The target is the bacterial FAD assembly factor SdhE.

Target sequence: MDEQARLKWQCRRGTKELDFLLNRYLETGYLVADQGERDLFVELLGMEDDELSAVLMAEAEVPEEMQVLVGKIHNFYVD

Starting nanobody, numbered sequentially along the chain: QVQLQESGGGLVQPGGSLRLSCAASGTGANLKFMGWYRQAPGKERELVASIYPRGLIRYAESVEGRFTISRDNVKNTLYLQMNSLKPEDTAMYYCRDLFKSSWGQGTQVTVSS

Backbone model:
Amino acid sequence: MDEQARLKWQCRRGTKELDFLLNRYLETGYLVADQGERDLFVELLGMEDDELSAVLMAEAEVPEEMQVLVGKIHNFYVD
Amino acid sequence: QVQLQESGGGLVQPGGSLRLSCAASGTGANLKFMGWYRQAPGKERELVASIYPRGLIRYAESVEGRFTISRDNVKNTLYLQMNSLKPEDTAMYYCRDLFKSSWGQGTQVTVSS
Repeated sequence: MDEQARLKWQCRRGTKELDFLLNRYLETGYLVADQGERDLFVELLGMEDDELSAVLMAEAEVPEEMQVLVGKIHNFYVD
Repeated sequence: QVQLQESGGGLVQPGGSLRLSCAASGTGANLKFMGWYRQAPGKERELVASIYPRGLIRYAESVEGRFTISRDNVKNTLYLQMNSLKPEDTAMYYCRDLFKSSWGQGTQVTVSS
């Protein structure tokens, strides 16, 4: 199973909003991200569903670099 | 719920080493997403090292190559190995559970001749 297919499987979280946001980022921002940002996204996908939701919905305070990634996941492309 | 206790601080000469420990206890303690922060007098608390749930490790530029974060999930203890210490590393050091937003009480590190 290639990396993209594995990550796509991990984007399935059982809510339409989370699934949409994660998959959109995987198919857009992830493809142009540097390795550091890609590593952070892999960490995010490795979280339990409640932890991931807390991070994505700004309920947990996380390092600035992760906050930047969360912002990209929520927004349409602007760069 | 999660209680964090730092230890291992002290007075050390420039170039010396210290190993900080952060013992975690209480309901839900699991060290999945942890950070070491420091606060020097008159400055804001800053993140110096973090470890993510799958083991990704990040360092502030000012400490990279000198500090090493690690965790022992059997002992429920987070570590910060600090080598090649400089006077600017003088600060109160805190561990934090980033999912629980829990802080320890801190341990003082003083690097001085």

All structures and binding outcomes described here are computed predictions, not measurements.

What happens when the nanobody takes p.Pro53Leu and p.Arg54Lys in CDR2 together with p.Leu98Ser in CDR3?

Result: The candidate is far inferior to the starting design by the score. Originally, Pro53 touches target Met47, Arg54 meets target Glu43 and Gly46, and Leu98 rests on target Pro63. The candidate cannot be placed reliably, and no single substitution can be blamed. The starting sequence remains the working design.

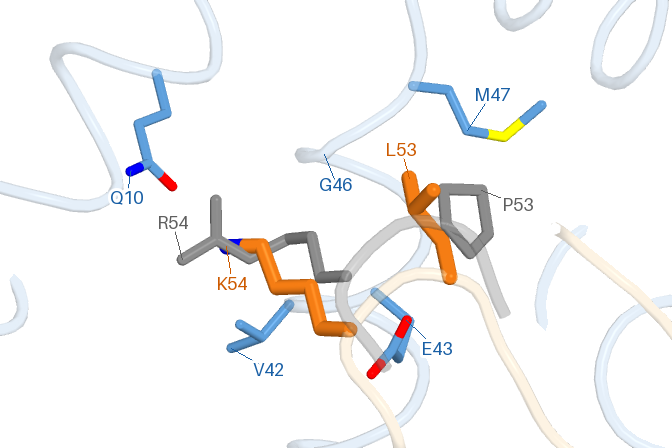
Substitutions p.Arg54Lys and p.Pro53Leu near target Glu43, Gly46 and Met47, with old side chains gray, new ones orange and target residues blue. Throughout, dashed lines are the polar contacts of just the one model drawn; the description keeps to bonds found in a majority of the models.

How does p.Tyr52Lys in CDR2 fare?

Result: By the score, it is far inferior. Tyr52 lies against target Leu40, Glu43 and Met66 and hydrogen-bonds to Glu65, whereas lysine yields no dependable binding arrangement. Despite the nearby acids, a positive charge apparently cannot replace the broad ring.

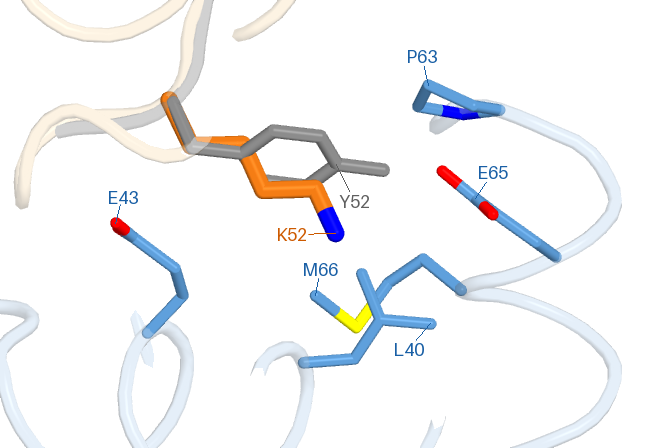
Substitution p.Tyr52Lys, overlaid on the earlier pose, with target Leu40, Glu43, Glu65 and Met66.

What does p.Leu98Val do in CDR3?

Result: This candidate is superior by the score and becomes the working design. Leucine touches target Pro63, while the shorter, branched valine meets Val62 and may fit this nonpolar patch more comfortably. Binder Phe33 gives up its own Val62 contact, and binder Lys32 gains packing against target Glu51.

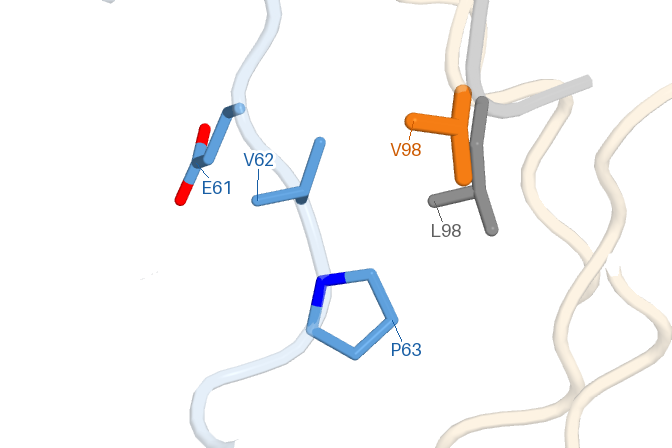
Substitution p.Leu98Val beside target Glu61, Val62 and Pro63.

What if p.Phe33Tyr adds a hydroxyl in CDR1?

Result: The score rates it inferior, so phenylalanine stays. Both rings touch target Met47 and Pro63, leaving the difference unexplained by contacts. A polar group may be costly in these nonpolar surroundings.

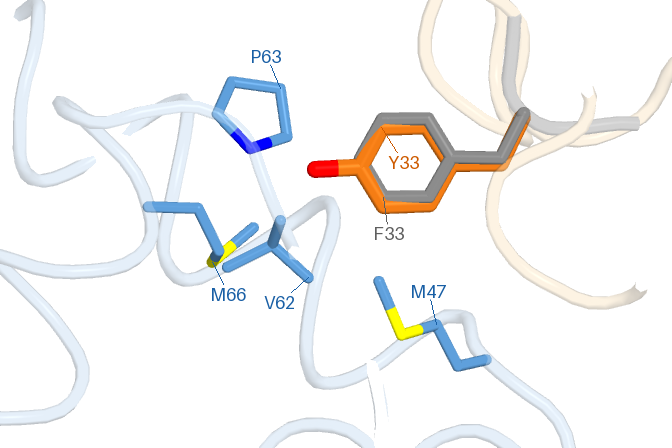
Substitution p.Phe33Tyr beside target Met47, Val62 and Pro63.

How do p.Lys32Arg and p.Phe33Met in CDR1 combine with p.Gly55Val in CDR2?

Result: Together they are far inferior by the score. In the working design, Lys32 forms a salt bridge with target Glu51, Phe33 touches target Met47 and Pro63, and the Gly55 backbone hydrogen-bonds to target Glu43. No trustworthy complex emerges for the candidate. Valine might strain a turn suited to glycine, but its effect is not isolated.

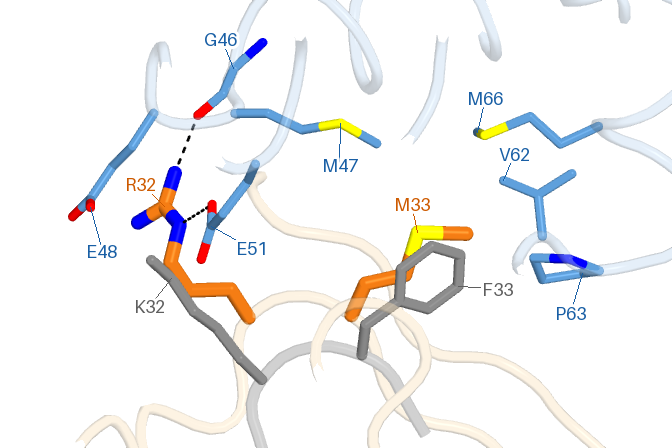
Substitutions p.Lys32Arg and p.Phe33Met near target Met47, Glu51 and Pro63.

What comes of p.Arg54Leu in CDR2?

Result: Superior by the score, this candidate is carried forward. Leucine keeps arginine's backbone hydrogen bond to target Glu43 and its packing against Glu43 and Gly46, and also reaches Val42. That added hydrophobic contact on the target helix plausibly explains the gain.

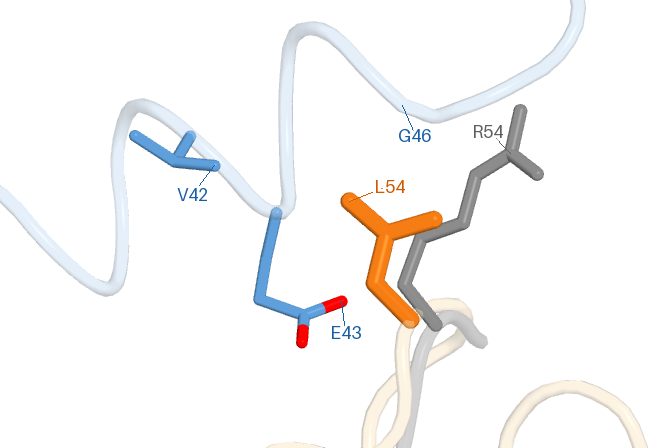
Substitution p.Arg54Leu beside target Val42, Glu43 and Gly46.

Where does p.Leu31Val in CDR1 leave the design?

Result: It is about level by the score and is not kept. Neither side chain contacts the target consistently, which probably explains the indifference, although binder Lys32 loses its packing against target Glu51.

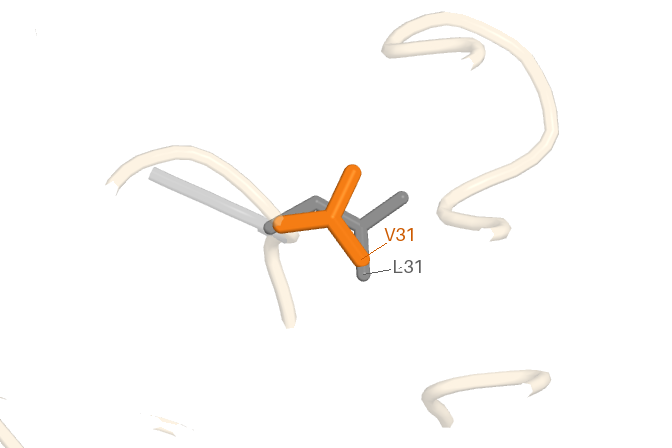
Substitution p.Leu31Val, with no target residue near enough to draw.

What is the effect of p.Arg58Asn in CDR2?

Result: The two designs are comparable by the score, and arginine stays. Its salt bridge to target Glu65 becomes a hydrogen bond with asparagine, and packing on Glu65 persists, so the charge seems dispensable. Binder Lys32 again stops packing against target Glu51.

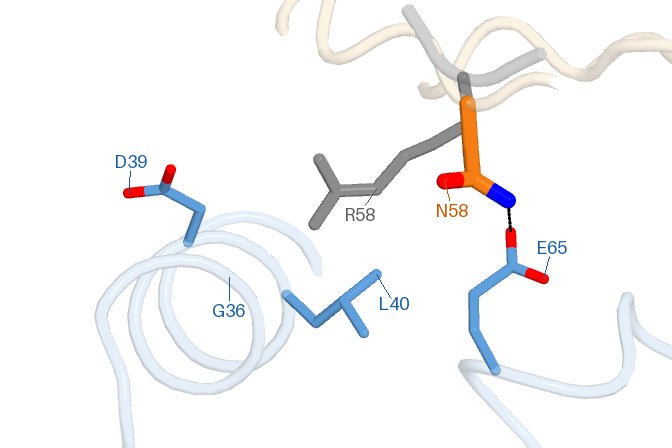
Substitution p.Arg58Asn near target Gly36, Asp39, Leu40 and Glu65.

How does CDR1 respond to p.Phe33Ser?

Result: The candidate is inferior by the score. Phenylalanine touches target Met47 and Pro63, but small, polar serine makes no lasting contact. Binder Lys32 loses its salt bridge and packing with target Glu51, and framework Leu47 moves from target Pro63 to Glu65. New Glu65 contacts from binder Ser50 and Tyr52 apparently do not compensate.

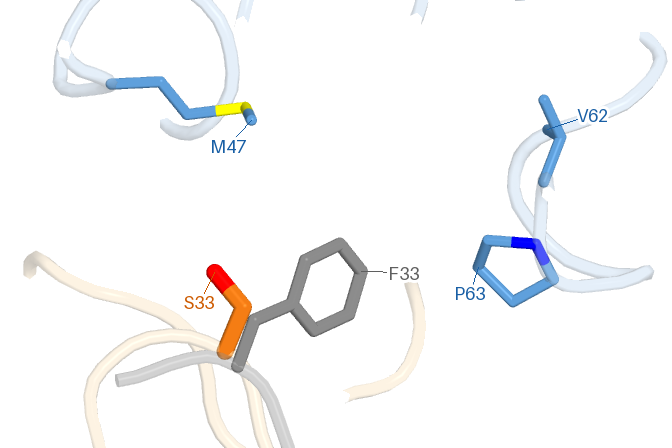
Substitution p.Phe33Ser beside target Met47, Val62 and Pro63.

What follows from p.Tyr52His in CDR2?

Result: Histidine is far inferior by the score. Tyrosine covers target Leu40, Glu43 and Met66 and bonds to Glu65, while the candidate's placement is uncertain. A smaller, more polar ring seems inadequate for this surface.

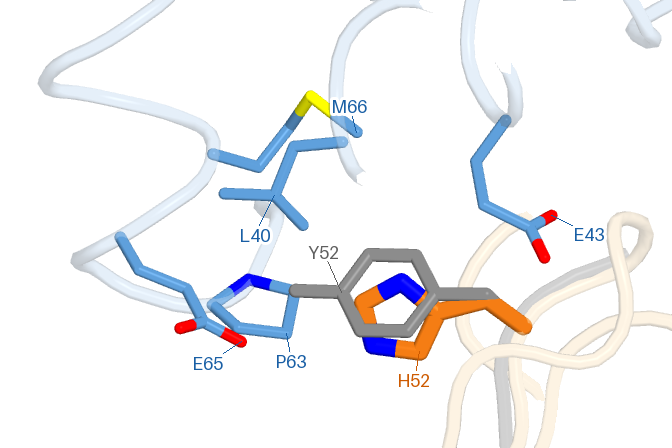
Substitution p.Tyr52His, overlaid on the earlier pose, with target Leu40, Glu43, Glu65 and Met66.

What does p.Lys32Arg in CDR1 do alone?

Result: By the score it roughly ties, so lysine remains. Arginine preserves the salt bridge and packing with target Glu51 and adds a hydrogen bond to the backbone of target Gly46. Either positive side chain appears to serve.

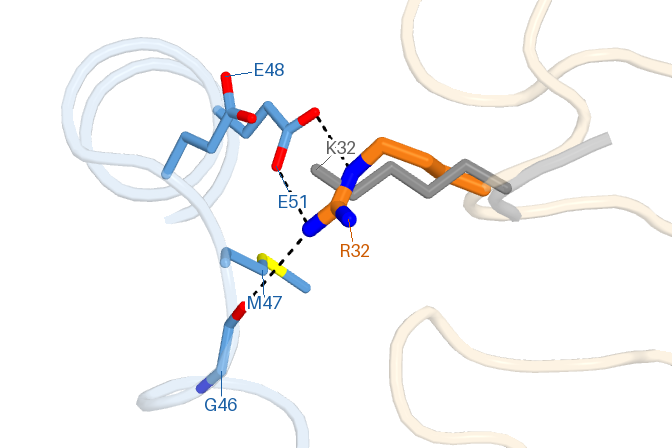
Substitution p.Lys32Arg near target Gly46, Met47, Glu48 and Glu51.

How does p.Arg58Met in CDR2 compare?

Result: It is essentially equal by the score and is not adopted. Methionine still lies against target Glu65 but cannot form arginine's salt bridge. As with asparagine, that ion pair seems to add little predicted affinity.

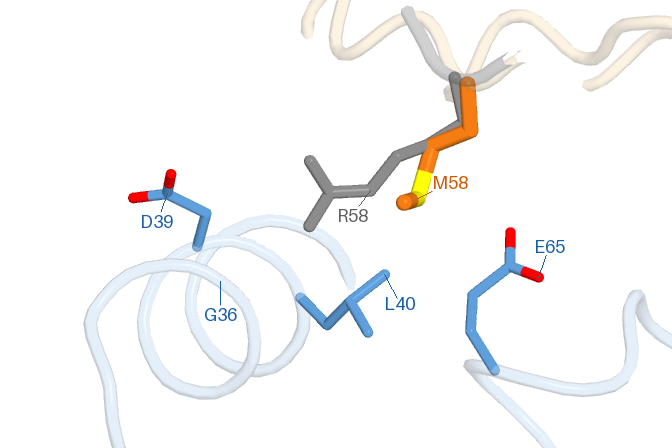
Substitution p.Arg58Met near target Gly36, Asp39, Leu40 and Glu65.

What happens with p.Phe33Leu in CDR1 plus p.Arg96His and p.Val98Trp in CDR3?

Result: The combination is superior by the score and becomes the working design. Leu33 keeps phenylalanine's contact with target Pro63 and trades Met47 for Val62. His96 hydrogen-bonds to target Glu61, replacing arginine's salt bridge, packing and backbone bond there. Trp98 spans target Glu61, Val62 and Pro63, where valine touches only Val62.

Elsewhere, binder Phe99 gains target Val55 and binder Ser101 bonds to Glu61, while binder Leu47 and Pro53 lose target Pro63 and Met47, respectively. A better overall fit to the target's Glu61 to Pro63 loop may be responsible, but no substitution can be credited individually.

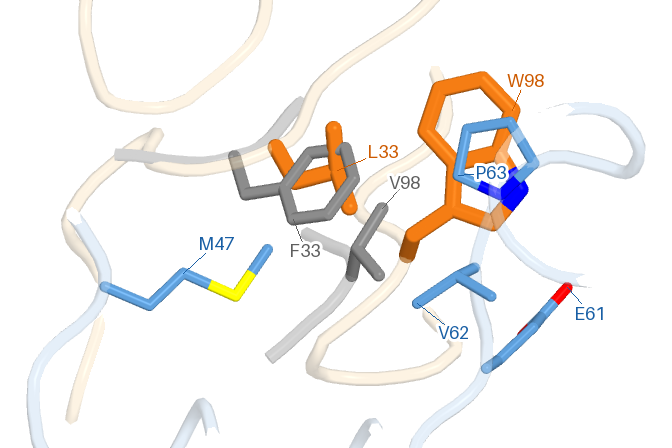
Substitutions p.Phe33Leu and p.Val98Trp near target Met47, Glu61, Val62 and Pro63.

What about p.Tyr52Trp in CDR2?

Result: The score puts it about even, and tyrosine stays. Tryptophan retains contact with target Leu40, Glu43, Pro63 and Met66, and leans on Glu65 instead of hydrogen-bonding to it. Binder Lys32 gains a salt bridge to target Glu48, while binder Leu33 and Leu56 lose target Val62 and Leu40, respectively. Given the lysine and histidine outcomes, a large aromatic face probably matters more than the hydroxyl.

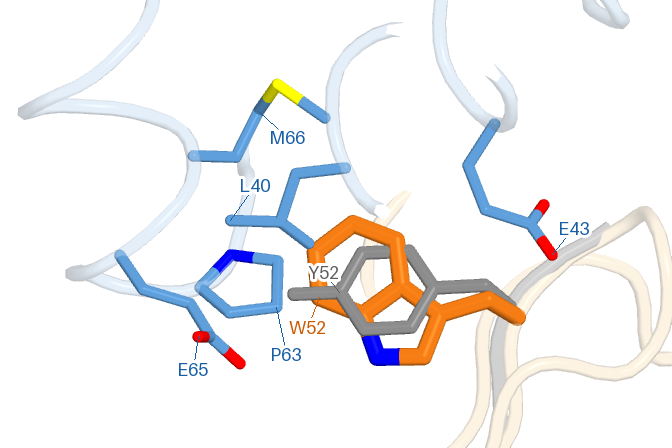
Substitution p.Tyr52Trp among target Leu40, Glu43, Pro63, Glu65 and Met66.

How do p.Leu33Asp, p.Tyr52Asn and p.Trp98Leu, one in each CDR, fare together?

Result: This candidate is far inferior by the score. The three original side chains all touch target Pro63, and Tyr52 also covers target Leu40 and Met66. Their replacements give no reliable pose. Placing aspartate and asparagine against nonpolar surface is a plausible cause, though the effects are entangled.

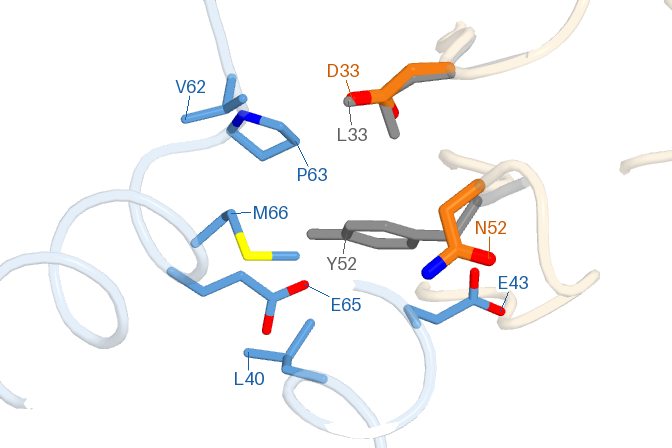
Substitutions p.Tyr52Asn and p.Leu33Asp, overlaid on the earlier pose, with target Leu40, Val62, Pro63 and Met66.

What does p.Leu54Tyr do in CDR2?

Result: Tyrosine is inferior by the score. It keeps the backbone bond to target Glu43 and the packing on Glu43 and Gly46 but, like arginine, misses Val42. This supports the inference that leucine's advantage comes from that contact.

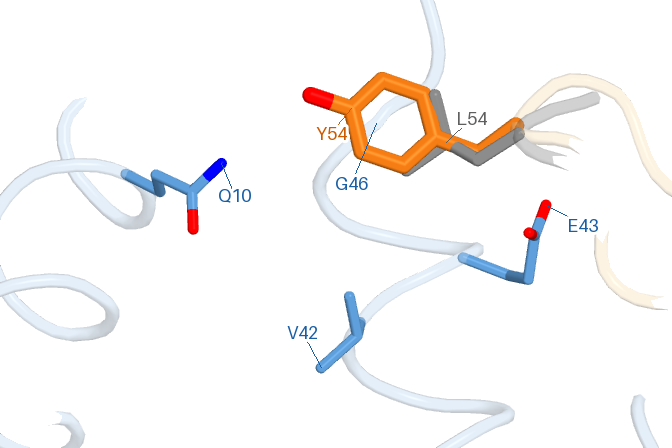
Substitution p.Leu54Tyr near target Gln10, Val42, Glu43 and Gly46.

How does p.Trp98Leu in CDR3 perform on its own?

Result: It is on a par by the score, so tryptophan is retained. Leucine also spans target Glu61, Val62 and Pro63. Binder Ser101 loses its bond to Glu61, while binder His96 gains packing there and binder Lys32 pairs with target Glu48. Tryptophan's bulk thus seems unnecessary in this setting.

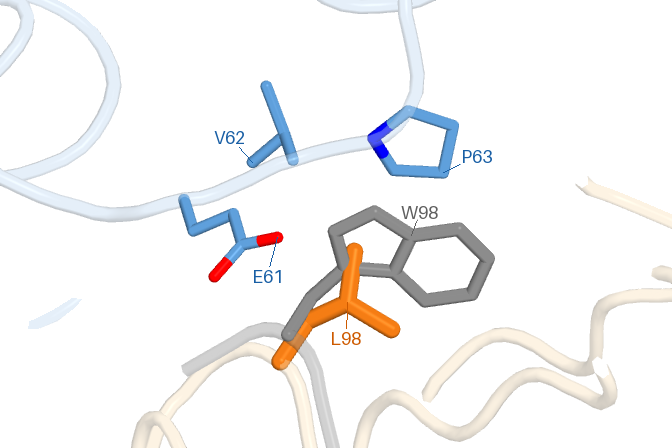
Substitution p.Trp98Leu beside target Glu61, Val62 and Pro63.

Which design is best overall?

It carries p.Phe33Leu, p.Arg54Leu, p.Arg96His and p.Leu98Trp relative to the start. By the score it is far superior to the starting nanobody, and its interface is predicted with confidence.

Final sequence: QVQLQESGGGLVQPGGSLRLSCAASGTGANLKLMGWYRQAPGKERELVASIYPLGLIRYAESVEGRFTISRDNVKNTLYLQMNSLKPEDTAMYYCHDWFKSSWGQGTQVTVSS

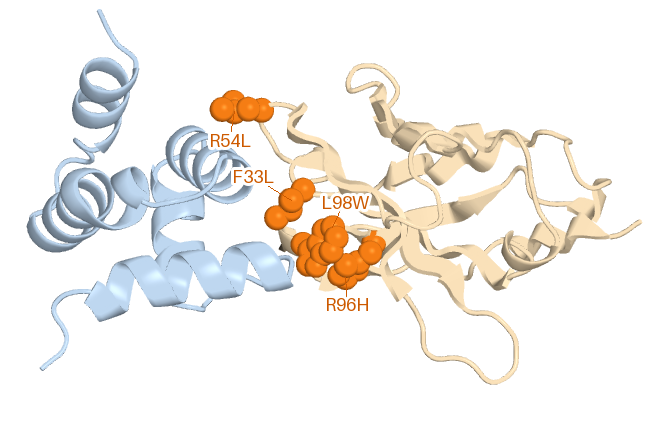
The final complex, with the target pale blue, the binder pale orange and side chains that differ from the start as orange spheres.

What does SdhE want from a binder?

The predictions favor a large aromatic residue, tyrosine or tryptophan, at binder position 52, covering target Leu40 and Met66. They favor leucine at 54, reaching target Val42, while the backbone of binder residues 54 to 56 hydrogen-bonds to target Glu43. Against target Val62 and Pro63, they favor hydrophobic side chains: phenylalanine or leucine at binder position 33 and, depending on the neighbors, valine, leucine or tryptophan at 98.

Around this core, lysine or arginine at binder position 32 pairs with target Glu51, binder His96 and Ser101 bond to target Glu61, and binder Phe99 covers target Met47 and Val55. Binder positions 31 and 58 tolerate the substitutions tried. The predictions disfavor lysine or histidine at 52, serine or tyrosine at 33, and tyrosine in place of leucine at 54. Although the site is acidic, modelled binding appears to depend more on well-fitted nonpolar contacts than on positive charge.